Biochemist: Our target is a bacteriophage dihydrofolate reductase, the enzyme that reduces dihydrofolate to tetrahydrofolate; the sequence may be one domain of it. The binder is a 63-residue miniprotein. Here are the two chains.

Target sequence: MTKALFSAIWAQTAAGGMGIDNTLPWPHSPADMEWFRKHTMGKPIVMGHNTYKSLGVHQLNGRLNVVISKTQPVGAEHLNTYNGHETNEGLYWVESVERFLETVPSAWDTKEIMIIGGPKTYVEFKEVIERVYTTTFMGEFEAEIGLCSQTDAEEAFHTVYYDEFSSKEVVFRILERIDPSDELDIEVWKFND

Starting binder sequence: MYEEKTEIVDYKDYEGNTKIYTLRYYIDDNGTIEMLEATSDGEKASFMLQYYFYDYLKDNKRV

Predicted starting complex, target first:
């Protein structure tokens, strides 16, 4: 079992929305771009296949990229070929979250591994996530897909960092698990017609 | 107070097609790059592409 810290990072509406019409519900935010870069740079990042497809044939530089996908993504090597050399570059894949947890290099035992999306991937990792970085856009924004959490999630995770930006229109938080027996209580929602 | 700048970048999508993105940004008084938007044919870049293009600007357009 890996000793790495698993963290999730996401942006959301106040209601947990994450997307509408294959785009973002909120206006572009330079502050969120900097928040994401700050907390992912120099760390392994993990994403689902659809999130990787949205990058096209590119990867996020300065970070080891890992894609969860049943089939090999273009340009990726299997994570089991990673030789443990310290690097912040590379594109790797594994078949599933379970397989990822079995394949995590021991060299990452001291690292923070950042799960960067999408909504299904956060849910697949929920049992191991100990920290969450959130950006919340407080305006009235419609969304068709996102995450919902139970009211009791605040009892399982507590806010250790809080910053209001742009007259409280954007809120940044870091939340950490309180008790090892607790887990992040999240589900994907998708609004149907 | 800020001069808005524009950068035109090529992006190859998952199917291998080249798309042209227009990045609007400025450099603030501290020399910090702020991306205002990334669009192709008037449509906003996807969530992950916005982060990718922000990284591109930070790496290539330092003051």
């Amino acid at each position: 079992m890996t000793k790495a810290l698993f963290s999730a990072i996401w942006a959301q509406t106040a209601a947990g929305g994450m997307g509408i019409d294959n785009t973002l519900p909120w206006p572009h935010s330079p502050a969120d771009m900097e928040w994401f870069r700050k907390h992912t740079m120099g760390k392994p990042i993990v994403m689902g296949h659809n999130t990787y497809k949205s990058l096209g044939v590119h990867q996020l530089n300065g970070r080891l990229n890992v894609v969860i996908s049943k089939t090999q993504p273009v340009g990726a090597e299997h994570l089991n070929t990673y030789n443990g050399h310290e690097t912040n570059e590379g594109l790797y894949w594994v078949e599933s979250v379970e397989r990822f947890l079995e394949t995590v290099p021991s060299a990452w035992d001291t690292k923070e591994i950042m799960i960067i999306g999408g909504p299904k991937t956060y849910v697949e990792f929920k049992e191991v996530i100990e920290r969450v970085y959130t950006t919340t856009f407080m305006g009235e924004f419609e969304a068709e897909i996102g995450l919902c959490s139970q009211t009791d999630a605040e009892e399982a995770f507590h806010t250790v960092y809080y910053d209001e930006f742009s007259s409280k229109e954007v809120v940044f938080r870091i939340l950490e698990r309180i008790d090892p027996s607790d887990e992040l209580d999240i589900e994907v929602w998708k609004f149907n017609d | 107070m800020y001069e808005e700048k524009t950068e035109i970048v090529d992006y190859k999508d998952y199917e291998g097609n080249t798309k042209i993105y227009t990045l609007r940004y400025y450099i603030d008084d501290n020399g910090t790059i702020e991306m205002l938007e990334a669009t192709s044919d008037g449509e906003k870049a996807s969530f992950m592409l916005q982060y990718y293009f922000y990284d591109y600007l930070k790496d290539n357009k330092r003051v």

How does the starting design sit?

Structural biologist: In the model, the binder's helix lies against the target's helical segment from Asp32 to Arg37. Binder Tyr51 hydrogen-bonds to target Asp32, binder Tyr54 packs on target Met33, Glu34 and Arg37, and binder Asp55, Lys58 and Asp59 form salt bridges with charged target residues. Binder Met48 packs on target Thr51 and Leu55. At one edge, binder Tyr11, Lys12 and Tyr14 cover the target stretch from Tyr52 to His58. At the other, binder Glu34 and Met35 reach target Pro30 and His28. All of this, structures and outcomes alike, is computed rather than measured, so whether any of these designs really binds is unknown.

Biochemist: Start on the helix, with the template's Tyr52 near target His58 and Leu60. What does Tyr52Phe do?

Structural biologist: Predicted binding is unchanged, so the template stays. Tyr52 hydrogen-bonds to target His58 and packs on His58 and Leu60. Phe52 loses the hydrogen bond but keeps both packing contacts. The ring probably matters more here than the hydroxyl.

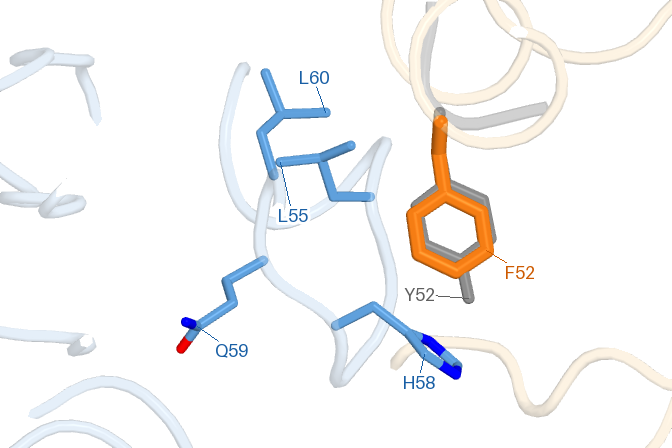
Tyr52Phe beside target Leu55, His58, Gln59 and Leu60, with the old side chain gray, the new one orange and the target's residues blue. Dashes in these pictures mark polar contacts in a single prediction; the description keeps to bonds found in a majority of the models.

Biochemist: And at the same position, Tyr52Ile?

Structural biologist: This mutant is predicted to bind more weakly, and the template is kept. Ile52 gives up the contacts with target His58 and Leu60 and packs on target Leu55 instead. Since Phe52 holds its ground and Ile52 does not, an aromatic ring seems to be what this spot rewards; greasiness alone is not enough.

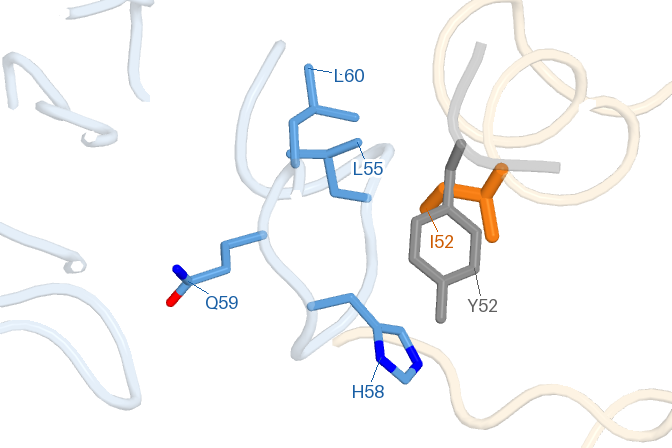
Tyr52Ile, shown with target Leu55, His58, Gln59 and Leu60.

Biochemist: Lys44 sits in the loop before the helix, close to target Thr23. What follows from Lys44Leu?

Structural biologist: No change in predicted binding, and the template carries on. Lys44 only grazes target Thr23, and Leu44 makes no steady contact with the target at all. With so little contact to lose, a neutral result is unsurprising.

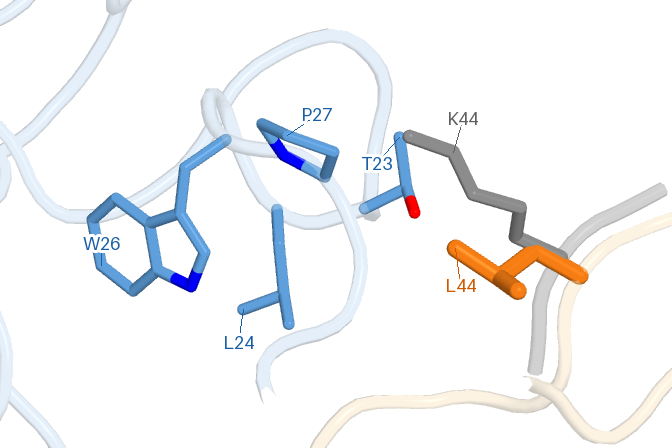
Lys44Leu near target Thr23, Leu24, Trp26 and Pro27.

Biochemist: Near the helix's end, Lys58 faces target Glu34 and Arg37. How does Lys58Tyr fare?

Structural biologist: It comes out level with the template, which remains in place. Lys58 has a salt bridge with target Glu34 and packs on target Arg37; Tyr58 keeps only the packing. Binder Tyr54 also loses its hydrogen bond to target Glu34. The charge pair therefore looks dispensable in the prediction, perhaps because the contact with Arg37 survives.

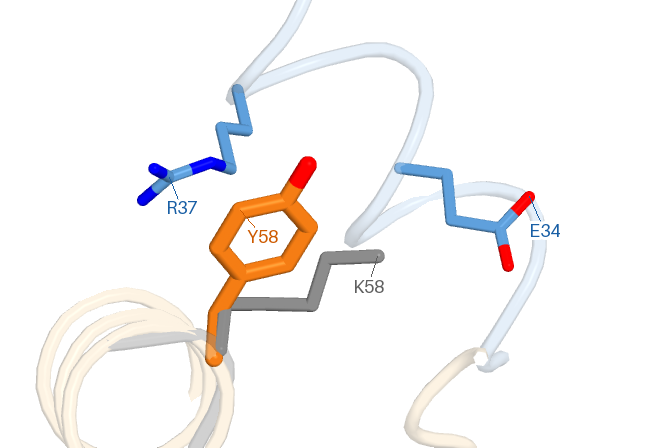
Lys58Tyr alongside target Glu34 and Arg37.

Biochemist: The next mutant has two substitutions on the helix, Met48Leu and Gln50Tyr. Met48 lies over target Thr51 and Leu55, and Gln50 is by target His28 and Met33. What happens?

Structural biologist: The pair leaves predicted binding where it was, and neither substitution is carried forward. Leu48 keeps the packing on Thr51 and Leu55 and adds target Ile116. Tyr50 keeps the hydrogen bond to His28 and packs on both His28 and Met33. Both new side chains appear to suit their surroundings, but because they were changed together, their separate effects cannot be told apart.

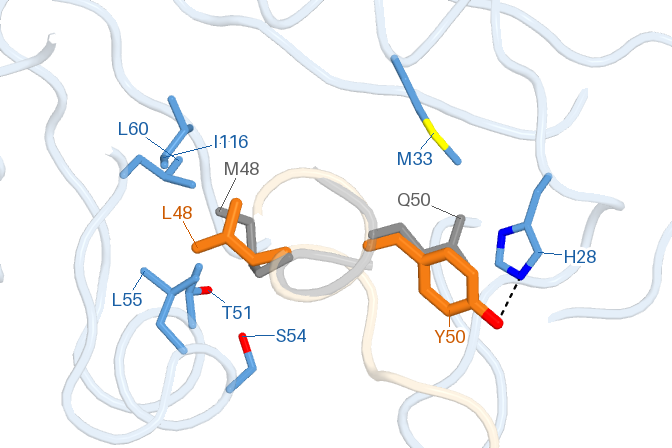
Met48Leu and Gln50Tyr with target His28, Met33, Thr51, Ser54, Leu55, Leu60 and Ile116.

Biochemist: Now Tyr54, which lies on the helix across target Met33, Glu34 and Arg37. What about Tyr54Glu?

Structural biologist: Tyr54Glu is computed to be unfavorable, so the template keeps its tyrosine. Tyr54 packs on all three target residues and hydrogen-bonds to Glu34. Glu54 retains only the packing on Met33. Losing the large aromatic surface is a likely cause, and a second negative charge near target Glu34 may add to it.

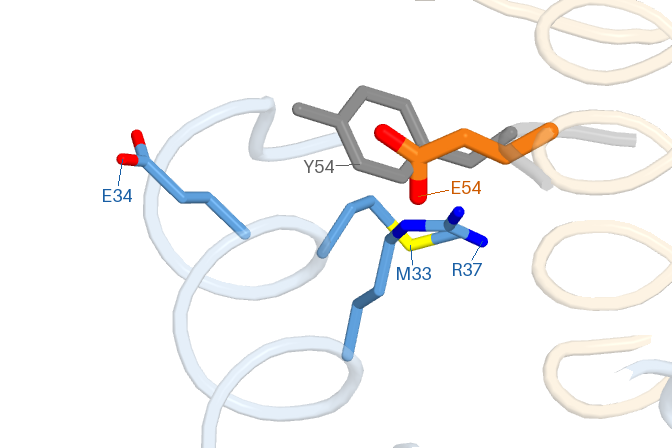
Tyr54Glu facing target Met33, Glu34 and Arg37.

Biochemist: Moving to the first strand, Lys12 packs on target Val57. What does Lys12Met give?

Structural biologist: Nothing gained or lost in predicted binding; the template stands. Met12 packs on Val57 just as Lys12 does. Small packing contacts disappear elsewhere, from binder Glu34 to target Pro30 and from binder Tyr52 to target Leu60. The positive charge at position 12 seems unimportant.

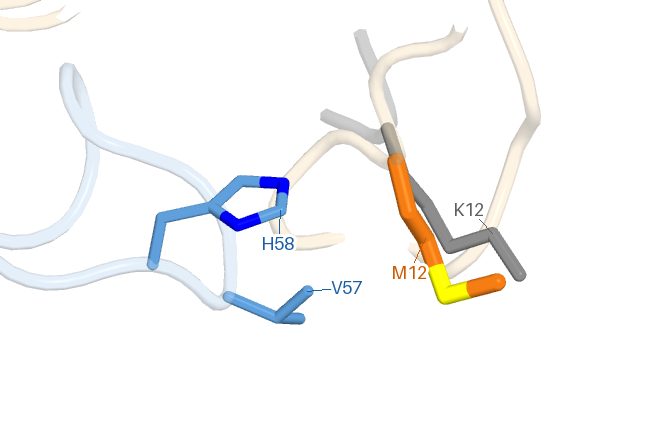
Lys12Met next to target Val57 and His58.

Biochemist: Would a shorter, branched side chain, Lys12Val, behave differently?

Structural biologist: It does not: predicted binding is again unchanged and the template is retained. Val12 still packs on target Val57, and in this model the binder's backbone at position 12 hydrogen-bonds with the backbone of Val57 and also to His58. Even so, the outcome does not move. Position 12 looks tolerant of side chains that can rest on a valine.

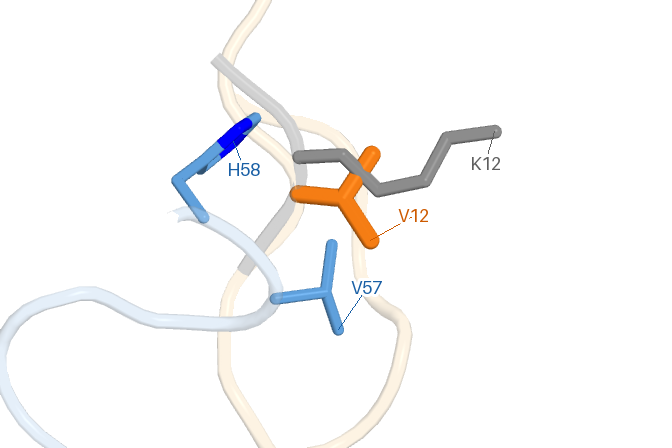
Lys12Val next to target Val57 and His58.

Biochemist: Return to Met48 on the helix, over target Thr51 and Leu55. How about a polar replacement, Met48Gln?

Structural biologist: Predicted binding is reduced, and the template keeps Met48. The model no longer settles on a reliable placement for the binder, so there are no new contacts to interpret. Leucine is accepted here, at least alongside Gln50Tyr, while glutamine is not, which suggests that this spot beside Leu55 wants an apolar side chain.

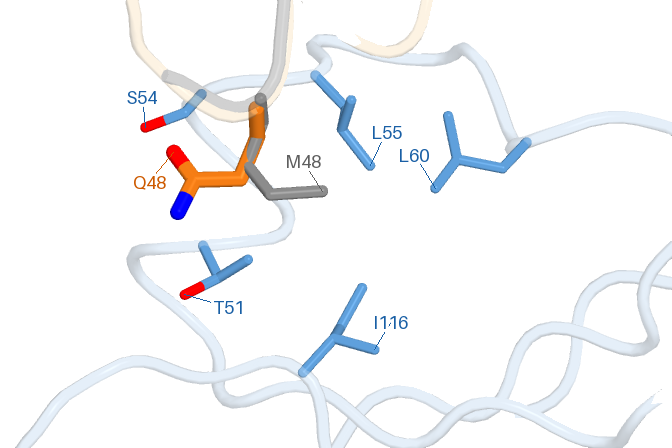
Met48Gln in the region of target Thr51, Ser54, Leu55, Leu60 and Ile116.

Biochemist: Tyr51, also on the helix, hydrogen-bonds to target Asp32 and packs on target Met33 and Phe36. What if it becomes larger, as in Tyr51Trp?

Structural biologist: This substitution weakens predicted binding, so Tyr51 remains in the template. Here too the prediction fails to commit to one arrangement, and the new contacts cannot be read. Tryptophan is aromatic but bulkier and lacks the tyrosine hydroxyl; either difference could be responsible.

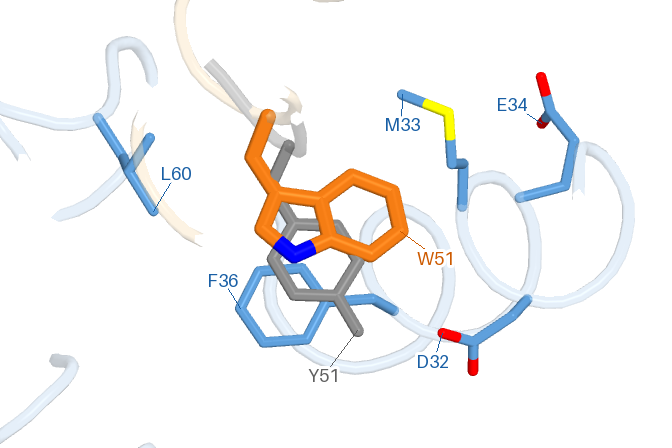
Tyr51Trp around target Asp32, Met33, Glu34, Phe36 and Leu60.

Biochemist: On the third strand, Glu34 packs on target Pro30. What does Glu34Tyr do?

Structural biologist: It performs about as well as the template, which is not replaced. Tyr34 packs on Pro30, as Glu34 did. An aromatic side chain can sit well against proline, but here it brings no predicted benefit, and no other target contact appears.

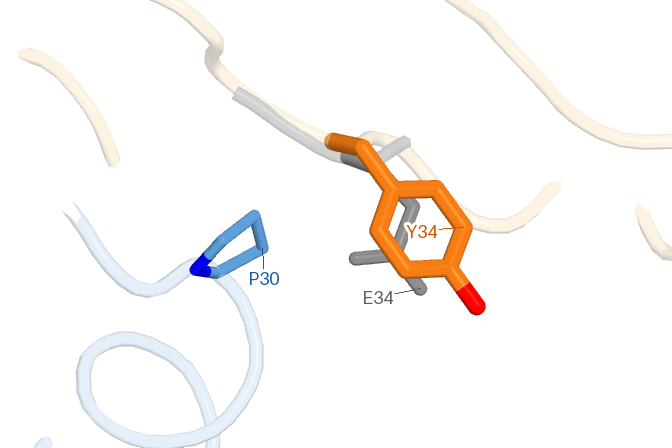
Glu34Tyr against target Pro30.

Biochemist: Asp13 is on the first strand, at the fringe of target Gly56 and Val57. And Asp13Thr?

Structural biologist: Predicted binding holds steady, and Asp13 stays in the template. Both the aspartate and the threonine make only glancing contact with Gly56 and Val57. A side chain this marginal probably has little say in the interface.

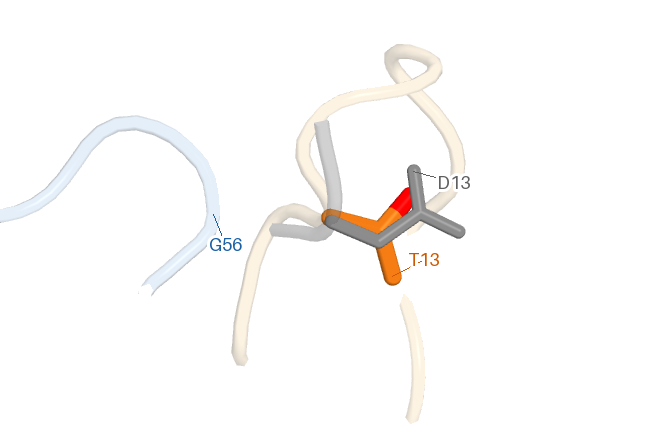
Asp13Thr near target Gly56.

Biochemist: Met35, on the third strand, packs on target His28, and its backbone hydrogen-bonds to the same residue. What comes of Met35Phe?

Structural biologist: The mutant is predicted to be no better and no worse, so the template is unaltered. Phe35 keeps both the packing and the backbone hydrogen bond. Elsewhere, binder Gln50 loses its hydrogen bond to His28 and binder Tyr54 loses its own to target Glu34. The larger ring offers no evident advantage at this position.

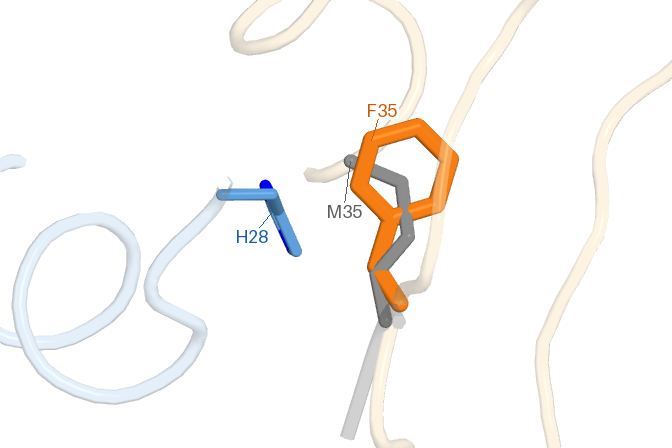
Met35Phe beside target His28.

Biochemist: Consider a double mutant on the third strand: Glu34Gln, against target Pro30, with Ala38Pro, where the alanine has no steady target contact. What is the result?

Structural biologist: Predicted binding is improved, and both substitutions enter the template. Gln34 still packs on Pro30, without the negative charge, and Pro38 just reaches target His28. Binder Glu37 now packs on His28 and binder Tyr51 on target Asp32. Those added contacts fit the gain, but nothing separates the contribution of Glu34Gln from that of Ala38Pro.

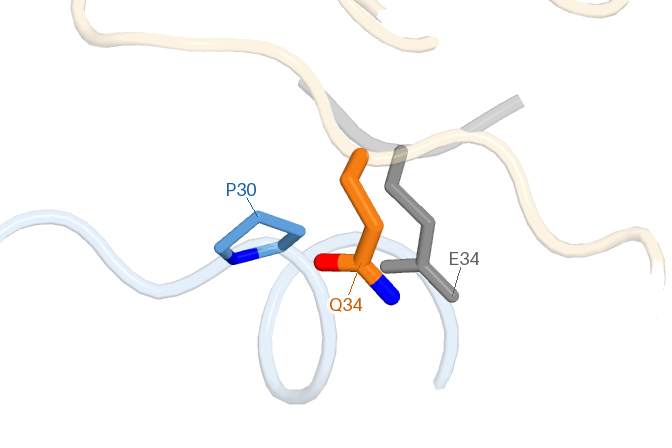
The Glu34Gln substitution of this double mutant, shown with target Pro30.

Biochemist: With Gln34 and Pro38 in the template, look again at Tyr54 over target Met33, Glu34 and Arg37. What about Tyr54Thr?

Structural biologist: Predicted binding is weaker, and the updated template goes forward without it. Thr54 packs only on Met33, losing Glu34 and Arg37, much as Glu54 did. Binder Tyr51 also stops packing on Asp32, and the backbone hydrogen bond from binder Lys12 to target His58 goes. Threonine carries no charge, so the shared fault of the two replacements is probably the missing aromatic bulk.

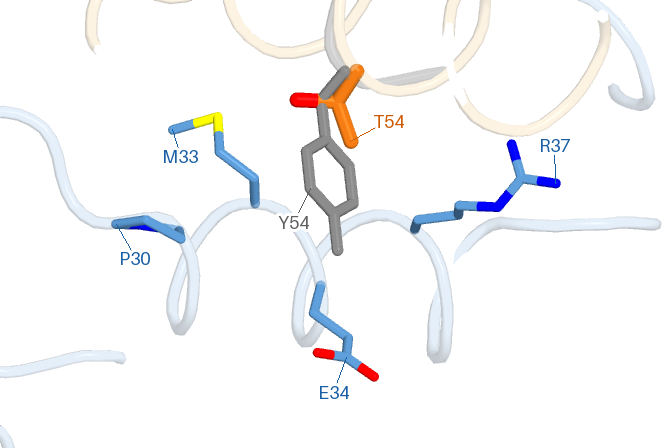
Tyr54Thr with target Pro30, Met33, Glu34 and Arg37.

Biochemist: Leu36, on the third strand, lies at the margin of target His28. Does Leu36Met matter?

Structural biologist: Not in the prediction: binding is unchanged and the template keeps Leu36. Either side chain makes only slight contact with His28. Both are apolar and similar in size, which fits the neutral result.

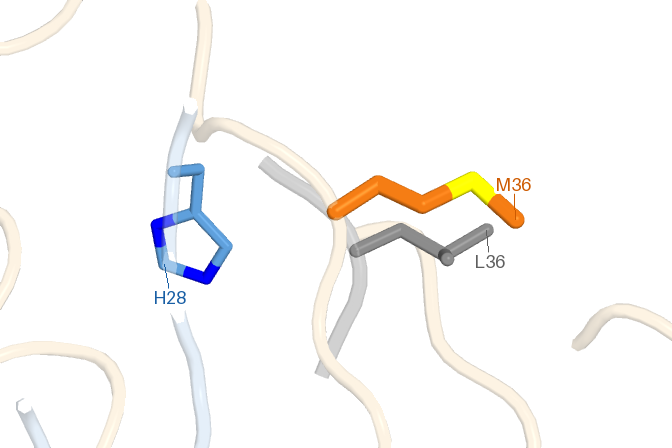
Leu36Met near target His28.

Biochemist: Ile33 is in the loop leading into the third strand, at the edge of target Pro30. How does Ile33Leu turn out?

Structural biologist: It is computed to be favorable, and Leu33 joins Gln34 and Pro38 in the template. Its own contact hardly changes, since both side chains just touch Pro30. The visible gains are elsewhere: binder Phe47 packs on target Thr51, and binder Tyr54 on Pro30. Why leucine brings these about is not clear from the contacts.

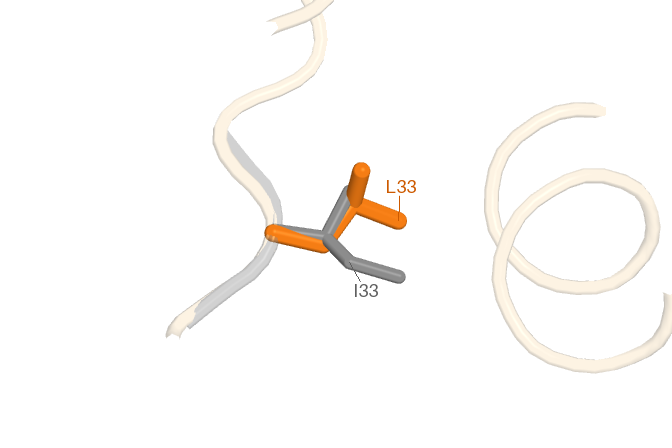
Ile33Leu, with no target residue close enough to be drawn.

Biochemist: With Leu33 in place, return to Met35, whose backbone hydrogen-bonds to target His28. What does the small, polar Met35Ser do?

Structural biologist: Predicted binding is stronger, and Ser35 is carried into the template. Its direct contacts shrink: the backbone hydrogen bond to His28 is gone and Ser35 only skims target Pro30. Around it, binder Leu33 now packs on Pro30, binder Leu36 packs on target Met33, and the side chain of binder Tyr11 hydrogen-bonds to the backbone of target Ser54. Against that, binder Glu37 loses His28, binder Phe47 loses Thr51, and binder Ser46 loses a hydrogen bond to the backbone of Ser54. A smaller residue may let its neighbors settle closer, but the mixed contacts do not prove it.

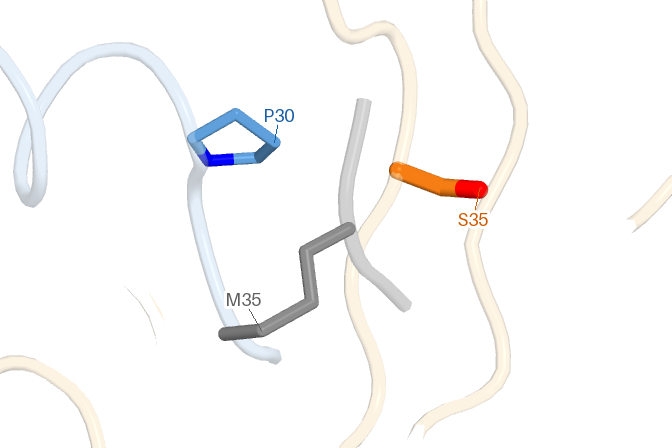
Met35Ser beside target Pro30, with the old binder laid onto the new pose.

Biochemist: So which design is best overall, and how far is it from the start?

Structural biologist: It is this last one, with Ile33Leu, Glu34Gln, Met35Ser and Ala38Pro. Its predicted binding is far better than that of the starting design, and the model is confident of the interface.

Final binder sequence: MYEEKTEIVDYKDYEGNTKIYTLRYYIDDNGTLQSLEPTSDGEKASFMLQYYFYDYLKDNKRV

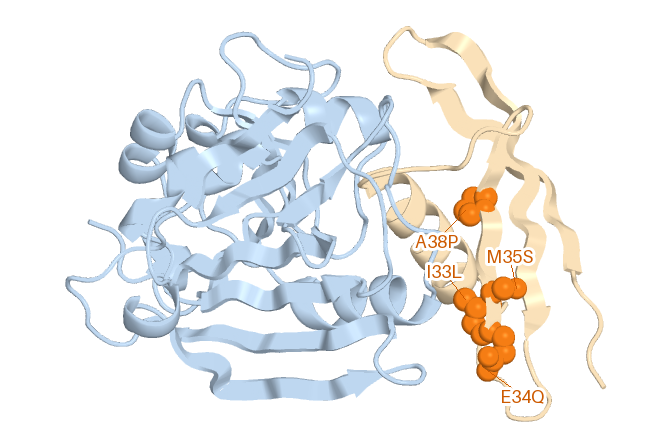
The whole final complex, with the target pale blue, the binder pale orange and the side chains that differ from the start as orange spheres.

Biochemist: What, then, does this target want from a binder?

Structural biologist: The predictions favor a helix that presents aromatic and apolar side chains to the target. Position 54 calls for tyrosine across Met33, Glu34 and Arg37; glutamate and threonine both fall short. Position 52 favors an aromatic ring by His58, with tyrosine and phenylalanine equivalent and isoleucine worse. Position 51 is best left as tyrosine near Asp32, Met33 and Phe36, though tryptophan is the only alternative tried. Position 48 should be apolar, not glutamine, against Thr51 and Leu55.

Biochemist: And the charged residues and edges?

Structural biologist: Binder Asp55 and Asp59 pair with target Arg37, and Asp55 also with Arg63. That is sensible charge matching, but neither was varied. The salt bridge from Lys58 to Glu34 appears optional. Position 12 tolerates lysine, methionine or valine on Val57. Lys44 seemed replaceable in the starting design, yet in the final model it contacts Thr23, Leu24 and His28, so that tolerance may no longer hold.

Along the segment from 33 to 38, near His28 and Pro30, the predictions favor leucine at 33 and, once that is present, serine at 35. Enlarging 34 or 35 to an aromatic residue gained nothing in the starting design. Glutamine at 34 and proline at 38 help as a pair, with their shares unresolved. What to avoid, above all, is trading away the helix's aromatic surface or putting a polar side chain at position 48.